Designing an antibody against a VRR-NUC domain protein

A tryptophan on a helix near the target's C-terminus offers a broad aromatic surface, with acidic residues nearby. The target is a VRR-NUC domain-containing protein from Bacillota, possibly just one domain of it, and the binder is an antibody Fv. All structures here, and every gain, loss or tie, are computed estimates rather than measurements.

Target: MRERDVEQYLKKQIKDRGGKSWKWTSPGVRGVPDQILTLPNGLVVFVEVKEENGRLRPDQQRVLDVLDALNQDTYVVYGKEGVDNLICDLEAWGMFDNGAR

Starting design: VH: QVQLVESGGVVVQPGGSLRLSCAASGFTFGEYAMHWVRQAPGKGLEWVSLILEGGSYTHYSDSVKGRFTISRDNSKNSLYLQMNSLRTEDTALYYCAKNLGRRSPNIYLDAWGQGTLVTVSS VL: QSVLTQPPSASGTPGQRVTISCSGSSAFDDSTKINWYQHLPGTAPKLLIYSNNNRPSGVPDRFSGSKSGTSASLAISGLQSEDEADYYCAAYGPSLKYVFGGGTKLTVL

Predicted complex (target, then binder):
């Protein structure tokens, strides 16, 4: 799967569960995560999407480190399996359930 | 100031049952996931279970799954651990711990109680 | 099965820099957030480092964490006698389970 195909797969999986995945572009900052997920539980998740054999650039790692230091939820997903694992985690954490707020 | 006070640890025979309690204060209990962590004598820390803030989502270590049930009563600021089919290897000091942050897939246990001792022996 | 491996012991003299390693099984990846806990016997454990390299308020800056791939390290610079404790790495595992390493007993000589 090319990185674009992994991104489309993520968008569908999130949409099917009541969330939305937004392409994040930040003209003043290089290396922001590819996607911002807005989820039914009212929380936001930042996702860097890579093809199965991809790697993080140093600027991407630096932005992820800043987000982590601010207690944001961040993920790096590699290929379709990475997306499936993310979805499993979000389901288990009730991120698609808007009733517990 | 955040406080967590565990109780209910006693000596019990193998195959027996026991319920632990944890009384919470100093924070809005219903906004945080809660955990049980244990330490057997002379051993390291072992995570036991978690429960999300609403009480509907629970997870267990493989060592206790099917025997232990975590629960909470947000109206009483209380966390519980029902332990069934107890084994000698369940002998441990049991800690109640608070997750930092709300409903999040990240686990940082930023406040802990002093523990309650469970001894499983004949 | 997810496993975090630590050396069972470490030691140093006051003023030295000591590192404690934590190696994850292949079940962990770049998204894994490594935390460190300090446990003084007879007290409750204390969160020392969260999300690989962040210090909670009140933790001295001589404690630092780092992570590369599935390996993490806790460094203690300017070692002091009160740093004698058990140290645990921990991570949220891929099966929705929190995992502690086996622990490292740090002795200050």
């Amino acid at each position: 799967m090319r990185e674009r195909d992994v991104e489309q797969y993520l968008k569908k999986q999130i949409k099917d569960r009541g969330g939305k995945s937004w392409k994040w572009t930040s003209p003043g900052v290089r290396g922001v995560p590819d996607q911002i997920l807005t989820l039914p539980n009212g929380l936001v998740v930042f996702v860097e999407v890579k093809e199965e054999n991809g790697r993080l650039r140093p600027d991407q790692q630096r932005v992820l480190d800043v987000l982590d230091a601010l207690n944001q939820d961040t993920y790096v997903v590699y290929g379709k399996e990475g997306v499936d694992n993310l979805i499993c985690d979000l389901e288990a954490w009730g991120m698609f359930d808007n009733g517990a707020r | 100031q955040v406080q967590l006070v565990e109780s209910g640890g006693v000596v019990v025979q193998p195959g027996g049952s026991l319920r632990l309690s944890c009384a919470a204060s100093g924070f809005t209990f219903g906004e945080y996931a809660m955990h049980w962590v244990r330490q057997a004598p002379g051993k390291g820390l072992e995570w036991v279970s978690l429960i999300l803030e609403g009480g509907s989502y629970t997870h267990y270590s493989d060592s206790v799954k099917g025997r232990f049930t975590i629960s909470r009563d947000n109206s009483k600021n209380s966390l519980y651990l029902q332990m069934n089919s107890l084994r000698t290897e369940d002998t441990a000091l049991y800690y109640c711990a608070k997750n930092l942050g709300r409903r999040s897939p990240n686990i940082y246990l930023d406040a802990w109680g002093q523990g309650t001792l469970v001894t499983v022996s004949s | 099965q997810s496993v975090l491996t630590q050396p069972p012991s470490a030691s140093g003299t006051p003023g030295q820099r000591v590192t404690i390693s934590c190696s994850g099984s292949s079940a962990f990846d770049d998204s894994t957030k490594i935390n460190w806990y300090q446990h003084l016997p007879g007290t409750a454990p204390k969160l020392l480092i969260y999300s690989n390299n962040n210090r909670p308020s009140g933790v001295p800056d001589r404690f630092s964490g780092s992570k590369s791939g599935t390996s993490a390290s806790l460094a203690i610079s300017g070692l002091q006698s009160e740093d004698e404790a058990d140290y645990y790495c921990a991570a949220y595992g891929p099966s929705l389970k929190y995992v502690f390493g086996g622990g490292t007993k740090l002795t200050v000589l």

Numbering is sequential along each chain. Binder residues are marked VH or VL, and unmarked residues belong to the target.

At the start, VH L52, VH P105, VH I107 and VL Y92 surround the tryptophan, W93. VH S104 and VH N106 hydrogen-bond to D73, while CDR-L1 bonds to T74, V76 and Y78. Each variant is made from the best design so far and compared with it.

Q: What do VH H59D and VH P105V do together?

A: Predicted affinity decreases sharply. The histidine in CDR-H2 hydrogen-bonded to the A92 backbone, and the proline in CDR-H3 lay against D73, W93 and M95. The variant cannot be placed reliably, so its contacts are unknown, and this pair alone cannot show which change is responsible.

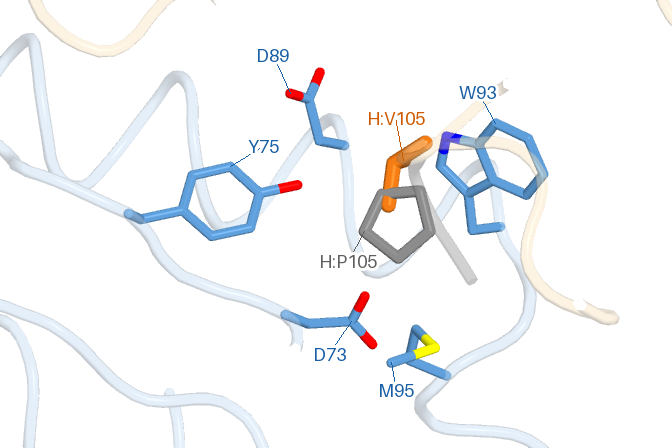
VH P105V, laid onto the earlier design's pose near D73, W93 and M95, with the old side chain gray, the new one orange and target residues blue. In every panel, a dashed line is a polar contact in that particular model; only those that persist from model to model count as bonds in the text.

Q: What about VH L52R alone?

A: Computed binding goes down. Like the leucine, the arginine in CDR-H2 rests on W93, and it adds a hydrogen bond to that residue's backbone. Contacts are gained elsewhere too, so they do not explain the decline. Burying a charge beside the ring may cost more than the bond returns.

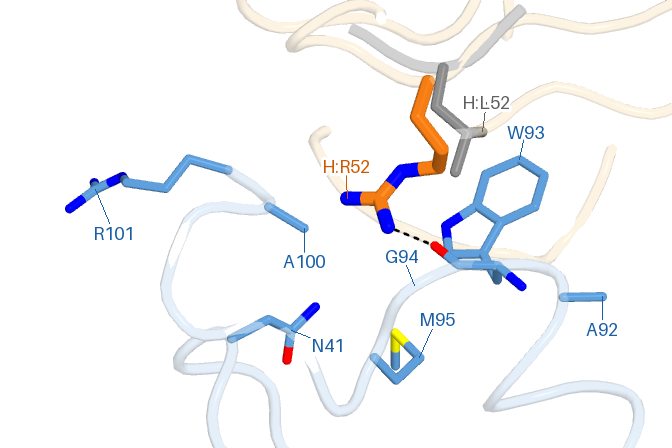
VH L52R beside A92, W93 and G94.

Q: How do VH L50F and VH R103W fare?

A: Predicted affinity decreases. The leucine in CDR-H2 only grazed W93, and the arginine in CDR-H3 brushed N41, L43 and the C-terminal tail. The two aromatic rings might crowd the interface, but the modelled complex is too uncertain to tell.

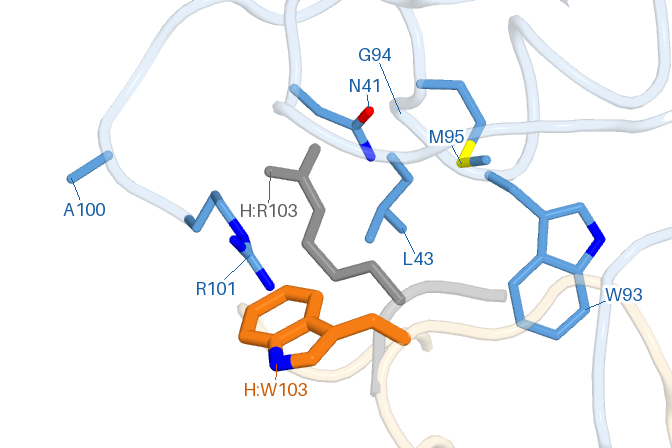
VH R103W with N41, L43, W93 and R101.

Q: What if VH L52R is paired with VH R102K?

A: Computed binding goes down, and no dependable placement emerges. VH R102 in CDR-H3 had no lasting contact with the target. Replacing the leucine against W93 was unfavorable by itself, so that change may be enough to account for this result.

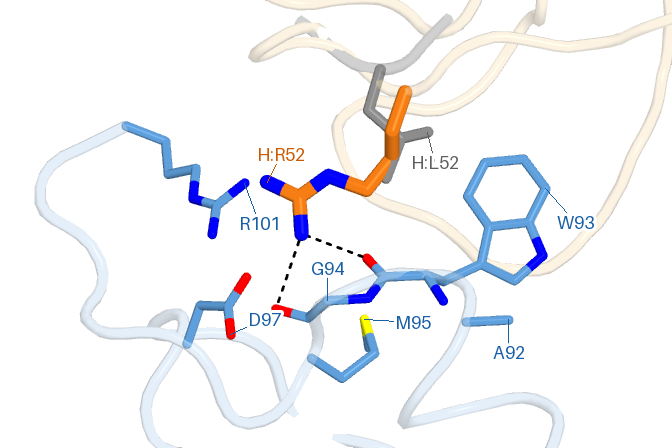
VH L52R near W93, M95 and R101.

Q: What follows from VL S51Y with VL P94I?

A: The pair decreases predicted affinity. The serine in CDR-L2 hardly reached D68, and the proline in CDR-L3 made no consistent contact. The variant's position on the target is uncertain, which leaves the cause open.

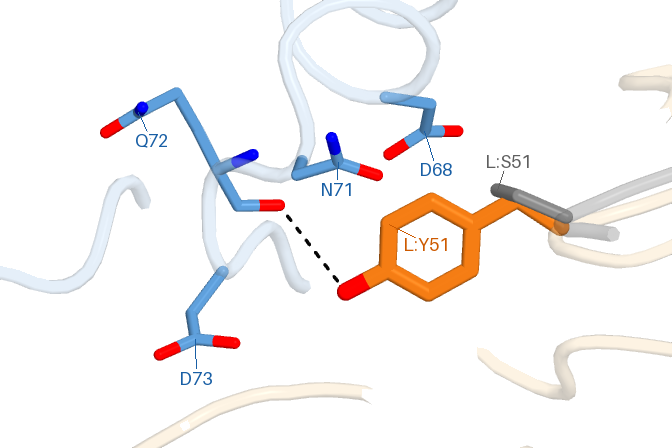
VL S51Y near D68, N71 and Q72.

Q: What do VH L100R and VL L96I do?

A: Predicted affinity increases, and both changes are carried forward. The leucine in CDR-H3 did not engage the target, whereas the longer, polar arginine hydrogen-bonds to N71. In CDR-L3, the isoleucine keeps the old contact with A92 and also reaches W93. VL K33 gains a salt bridge with D68. Either change, or both, could supply the benefit.

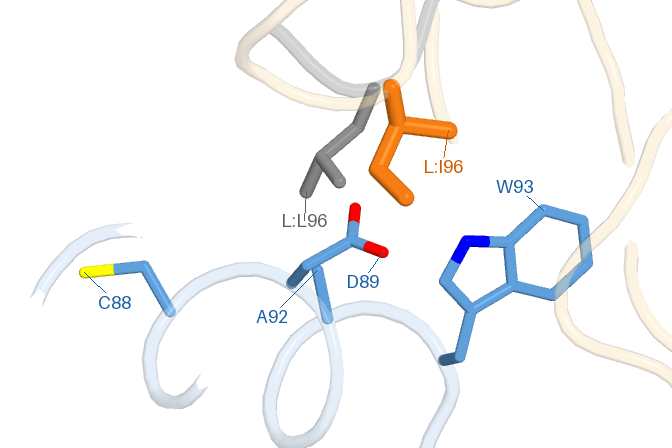
VL L96I beside A92 and W93.

Q: What does VH P105V do on its own?

A: Computed binding goes up, and the valine stays. It keeps proline's contacts with D73, W93 and M95 and adds Y75. Unlike proline, it has a backbone NH to donate, and its backbone now hydrogen-bonds to D73. VH S104 gains a backbone bond to R101, though VL Y92 loses its bonds to D89 and W93. The result points to VH H59D as the likelier problem in the earlier pair, although the background differs.

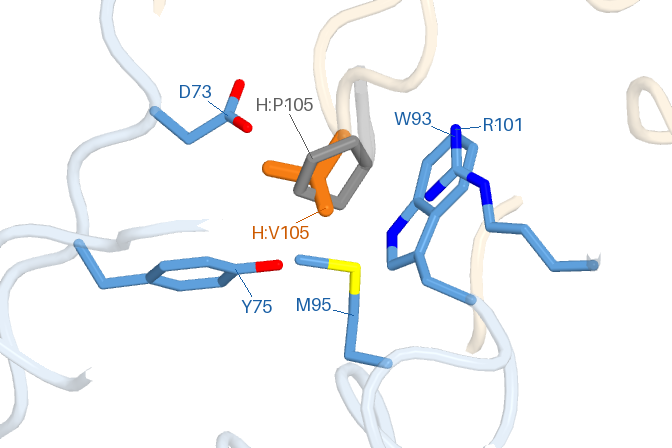
VH P105V among D73, Y75, W93 and M95.

Q: What is the effect of VH G54D?

A: Computed binding goes down steeply. The glycine in CDR-H2 only skimmed R101, the target's last residue, and the aspartate forms no stable contact. VH L52 and VH Y57 lose touch with R101, and VH E53 loses its salt bridge to it. Glycine may allow a loop shape that holds these neighbors in place.

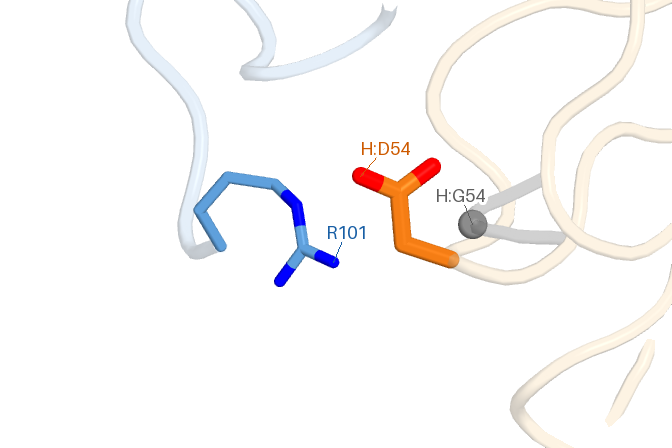
VH G54D and R101.

Q: How about VH E53D with VH R103Y?

A: There is a large decrease in predicted affinity. The shorter acid still forms a salt bridge with R101. The tyrosine lies against R101, giving up the arginine's hydrogen bond to the N41 backbone and its contact with L43. VH V105 also loses contact with D73 and Y75, suggesting that CDR-H3 shifts, though neither change is isolated.

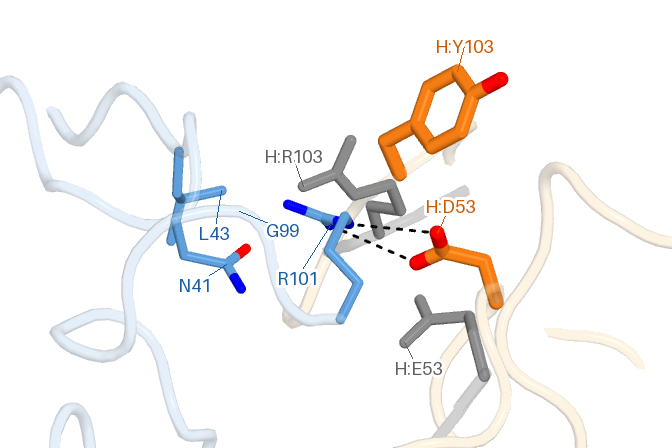
VH R103Y and VH E53D with N41, L43 and R101.

Q: What does VL S95A do?

A: Predicted affinity is about the same, so the change is not kept. The serine in CDR-L3 scarcely met D89, and the alanine makes no regular contact. The hydroxyl appears to contribute little.

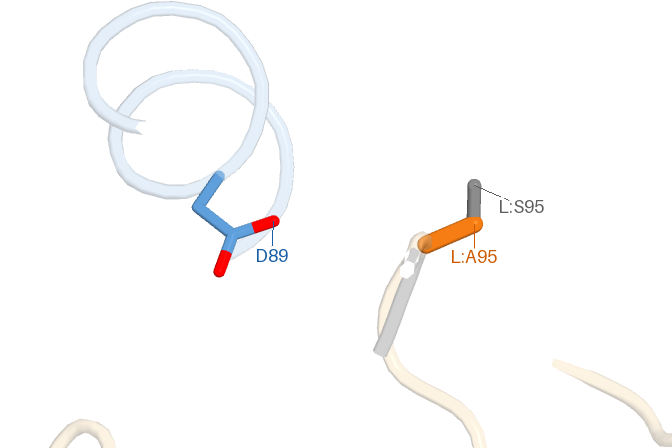
VL S95A near D89.

Q: What happens with VH Y57N and VH V105W?

A: Computed binding goes down by a wide margin. The tyrosine in CDR-H2 covered G94 and R101 and hydrogen-bonded to D97, while the asparagine bonds to the A92 backbone instead. The tryptophan reaches L86, D89 and L90 but loses M95 and the backbone bond to D73. Touching more of the helix apparently does not make up for what the pair removes.

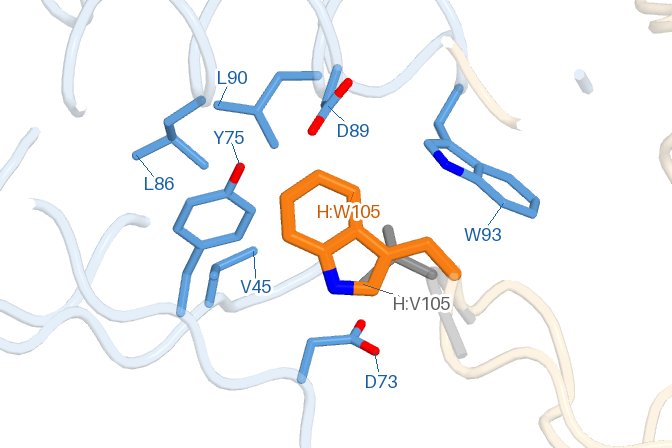
VH V105W with D73, Y75, L86, D89, L90 and W93.

Q: And VH R103I with VH I107K?

A: Predicted affinity decreases greatly. The new isoleucine still meets L43, but its side chain cannot hydrogen-bond to N41. The lysine, also in CDR-H3, still lies on W93 but puts a charge where a hydrocarbon was. Both are plausible costs, and this variant cannot separate them.

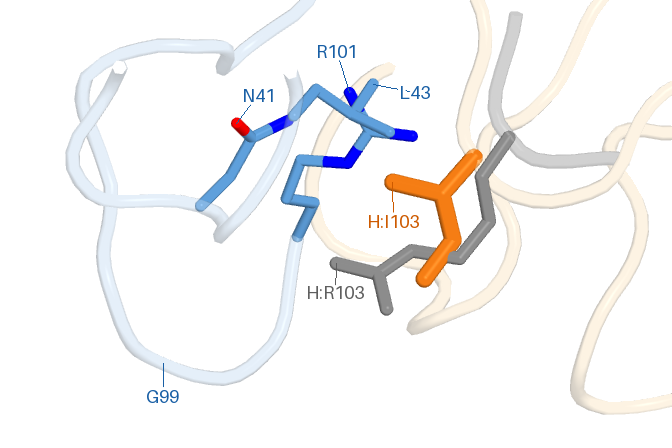
VH R103I with N41, L43 and R101.

Q: What comes of VL D30N and VL S51R?

A: Together they bring computed binding down. The aspartate in CDR-L1 hydrogen-bonded to Y78, which the neutral asparagine only brushes. The arginine trades serine's hydrogen bond with D68 for bonds to the D68 backbone and N71. Meanwhile VL K33 loses its salt bridge with D68, so the new positive charge may displace an existing partner.

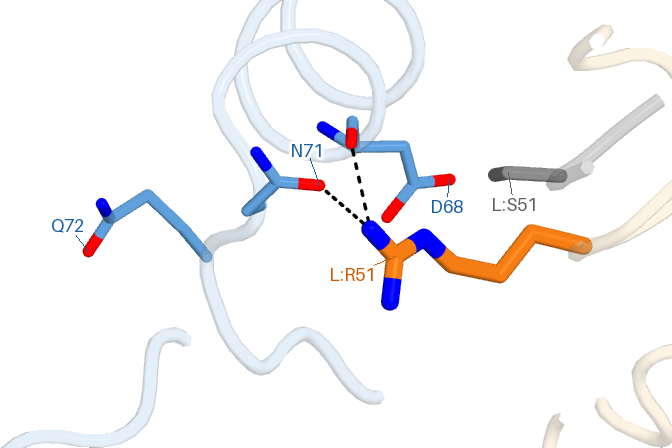
VL S51R with D68, N71 and Q72.

Q: How do VH Y57S and VL S31T compare?

A: Predicted affinity decreases. The threonine in CDR-L1 keeps serine's contact with V76 and adds Y78. The new VH serine bonds to the A92 backbone but gives up tyrosine's contacts with G94, D97 and R101. The asparagine here made the same trade, which suggests that the ring matters, although both came with a second change.

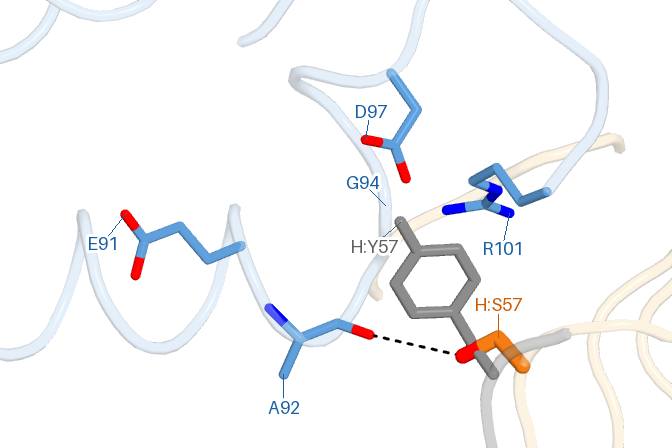
VH Y57S with A92, G94, D97 and R101.

Q: What do VH G55T and VH R103F do?

A: Computed binding goes down substantially. The threonine in CDR-H2, like the glycine, hardly contacts R101. The phenylalanine keeps L43 but loses the bond to N41. Every replacement of VH R103 so far accompanies a decline, though always with a partner, and here losing the glycine could also strain its loop.

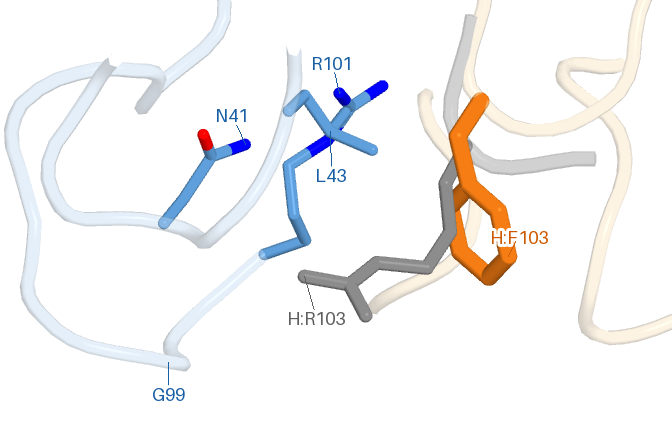
VH R103F with N41, L43 and R101.

Q: What if VL N53R is combined with VL S95A?

A: Predicted affinity increases, and both changes are kept. The asparagine in CDR-L2 had no firm contact, whereas the arginine forms a salt bridge with D65 on a helix. The alanine only grazes D89. In CDR-L1, VL D30 settles against Y78 and VL S31 bonds to the V76 backbone. Since VL S95A alone was neutral on the same background, the arginine probably supplies the gain.

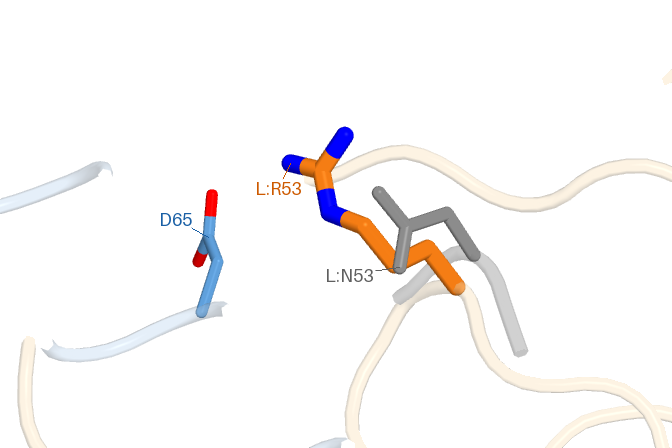
VL N53R and D65.

Q: What results from VH S56N and VH I107F?

A: Computed binding goes down. The serine in CDR-H2 only skimmed R101, while the asparagine lies against it and bonds to the backbones of A100 and R101. The phenylalanine keeps isoleucine's contact with W93. These contacts do not explain the loss, though the larger ring may fit less well.

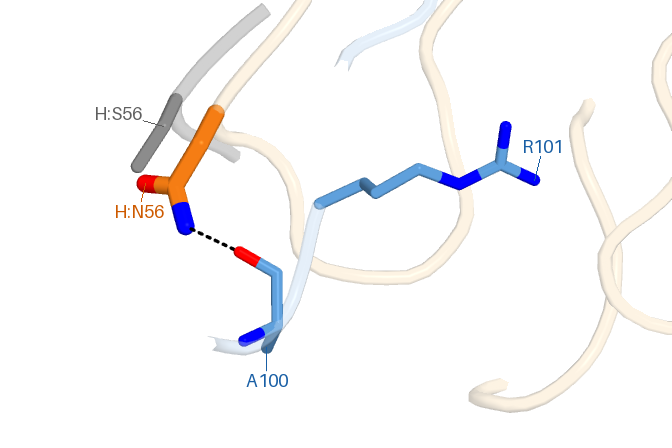
VH S56N beside A100 and R101.

Q: What about VL S31G with VL N54L?

A: Computed binding is essentially unchanged, and neither change is kept. The glycine loses serine's hydrogen bond to the V76 backbone. The leucine in CDR-L2 extends asparagine's contact with A69 to D65 and D68, while VH R103 loses its bond to N41. Gains and losses may cancel.

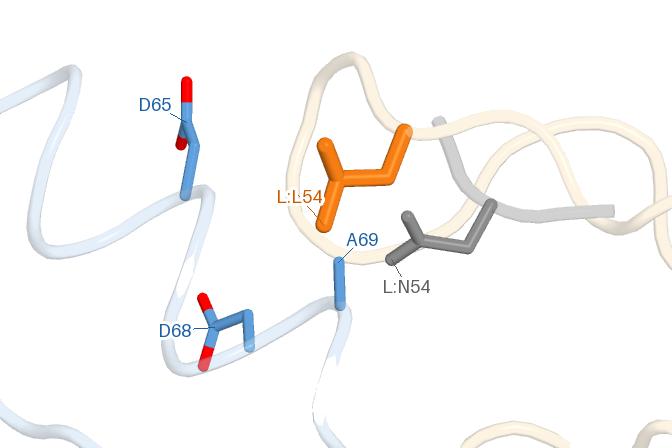
VL N54L against D65, D68 and A69.

The best design overall carries VH L100R, VH P105V, VL N53R, VL S95A and VL L96I. Its predicted affinity is far higher than the starting design's, and its interface is modelled with confidence.

Final design: VH: QVQLVESGGVVVQPGGSLRLSCAASGFTFGEYAMHWVRQAPGKGLEWVSLILEGGSYTHYSDSVKGRFTISRDNSKNSLYLQMNSLRTEDTALYYCAKNRGRRSVNIYLDAWGQGTLVTVSS VL: QSVLTQPPSASGTPGQRVTISCSGSSAFDDSTKINWYQHLPGTAPKLLIYSNRNRPSGVPDRFSGSKSGTSASLAISGLQSEDEADYYCAAYGPAIKYVFGGGTKLTVL

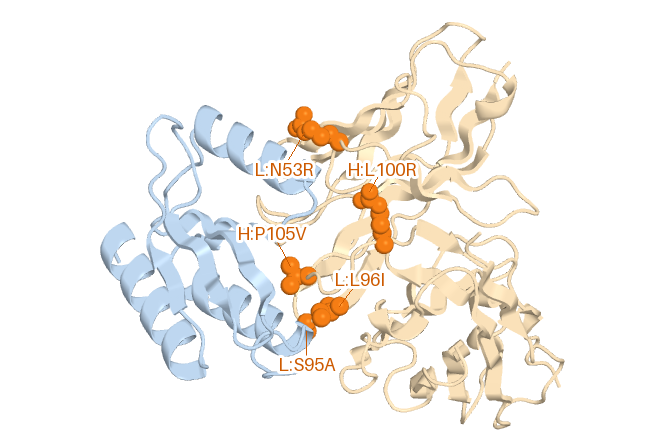
The whole final complex, with the target pale blue, the binder pale orange and side chains that differ from the start as orange spheres.

What this target wants, according to the predictions, is aliphatic side chains around W93: VH L52, VH V105, VH I107 and VL I96. The valine is directly supported, probably because it combines a compact shape with a backbone bond to D73, which VH S104 and VH N106 also hold.

Around that core, the predictions favor long basic side chains with a partner in reach: VL R53 for D65, VL K33 for D68, VH R100 for N71 and VH R103 for the N41 backbone. They favor keeping VH H59 at A92 and acidic VL D30 at Y78. Near the tail, they favor aromatic VH Y57 at D97, acidic VH E53 at R101 and glycine at VH position 54. Much of this evidence comes from paired changes, so it is tentative for individual positions.

The predictions argue against charges or bulkier rings beside W93, against replacing the CDR-H2 glycines, and against new contacts that displace existing ones. Several variants gain contacts while computed binding goes down, so a new contact has to be weighed against what it replaces.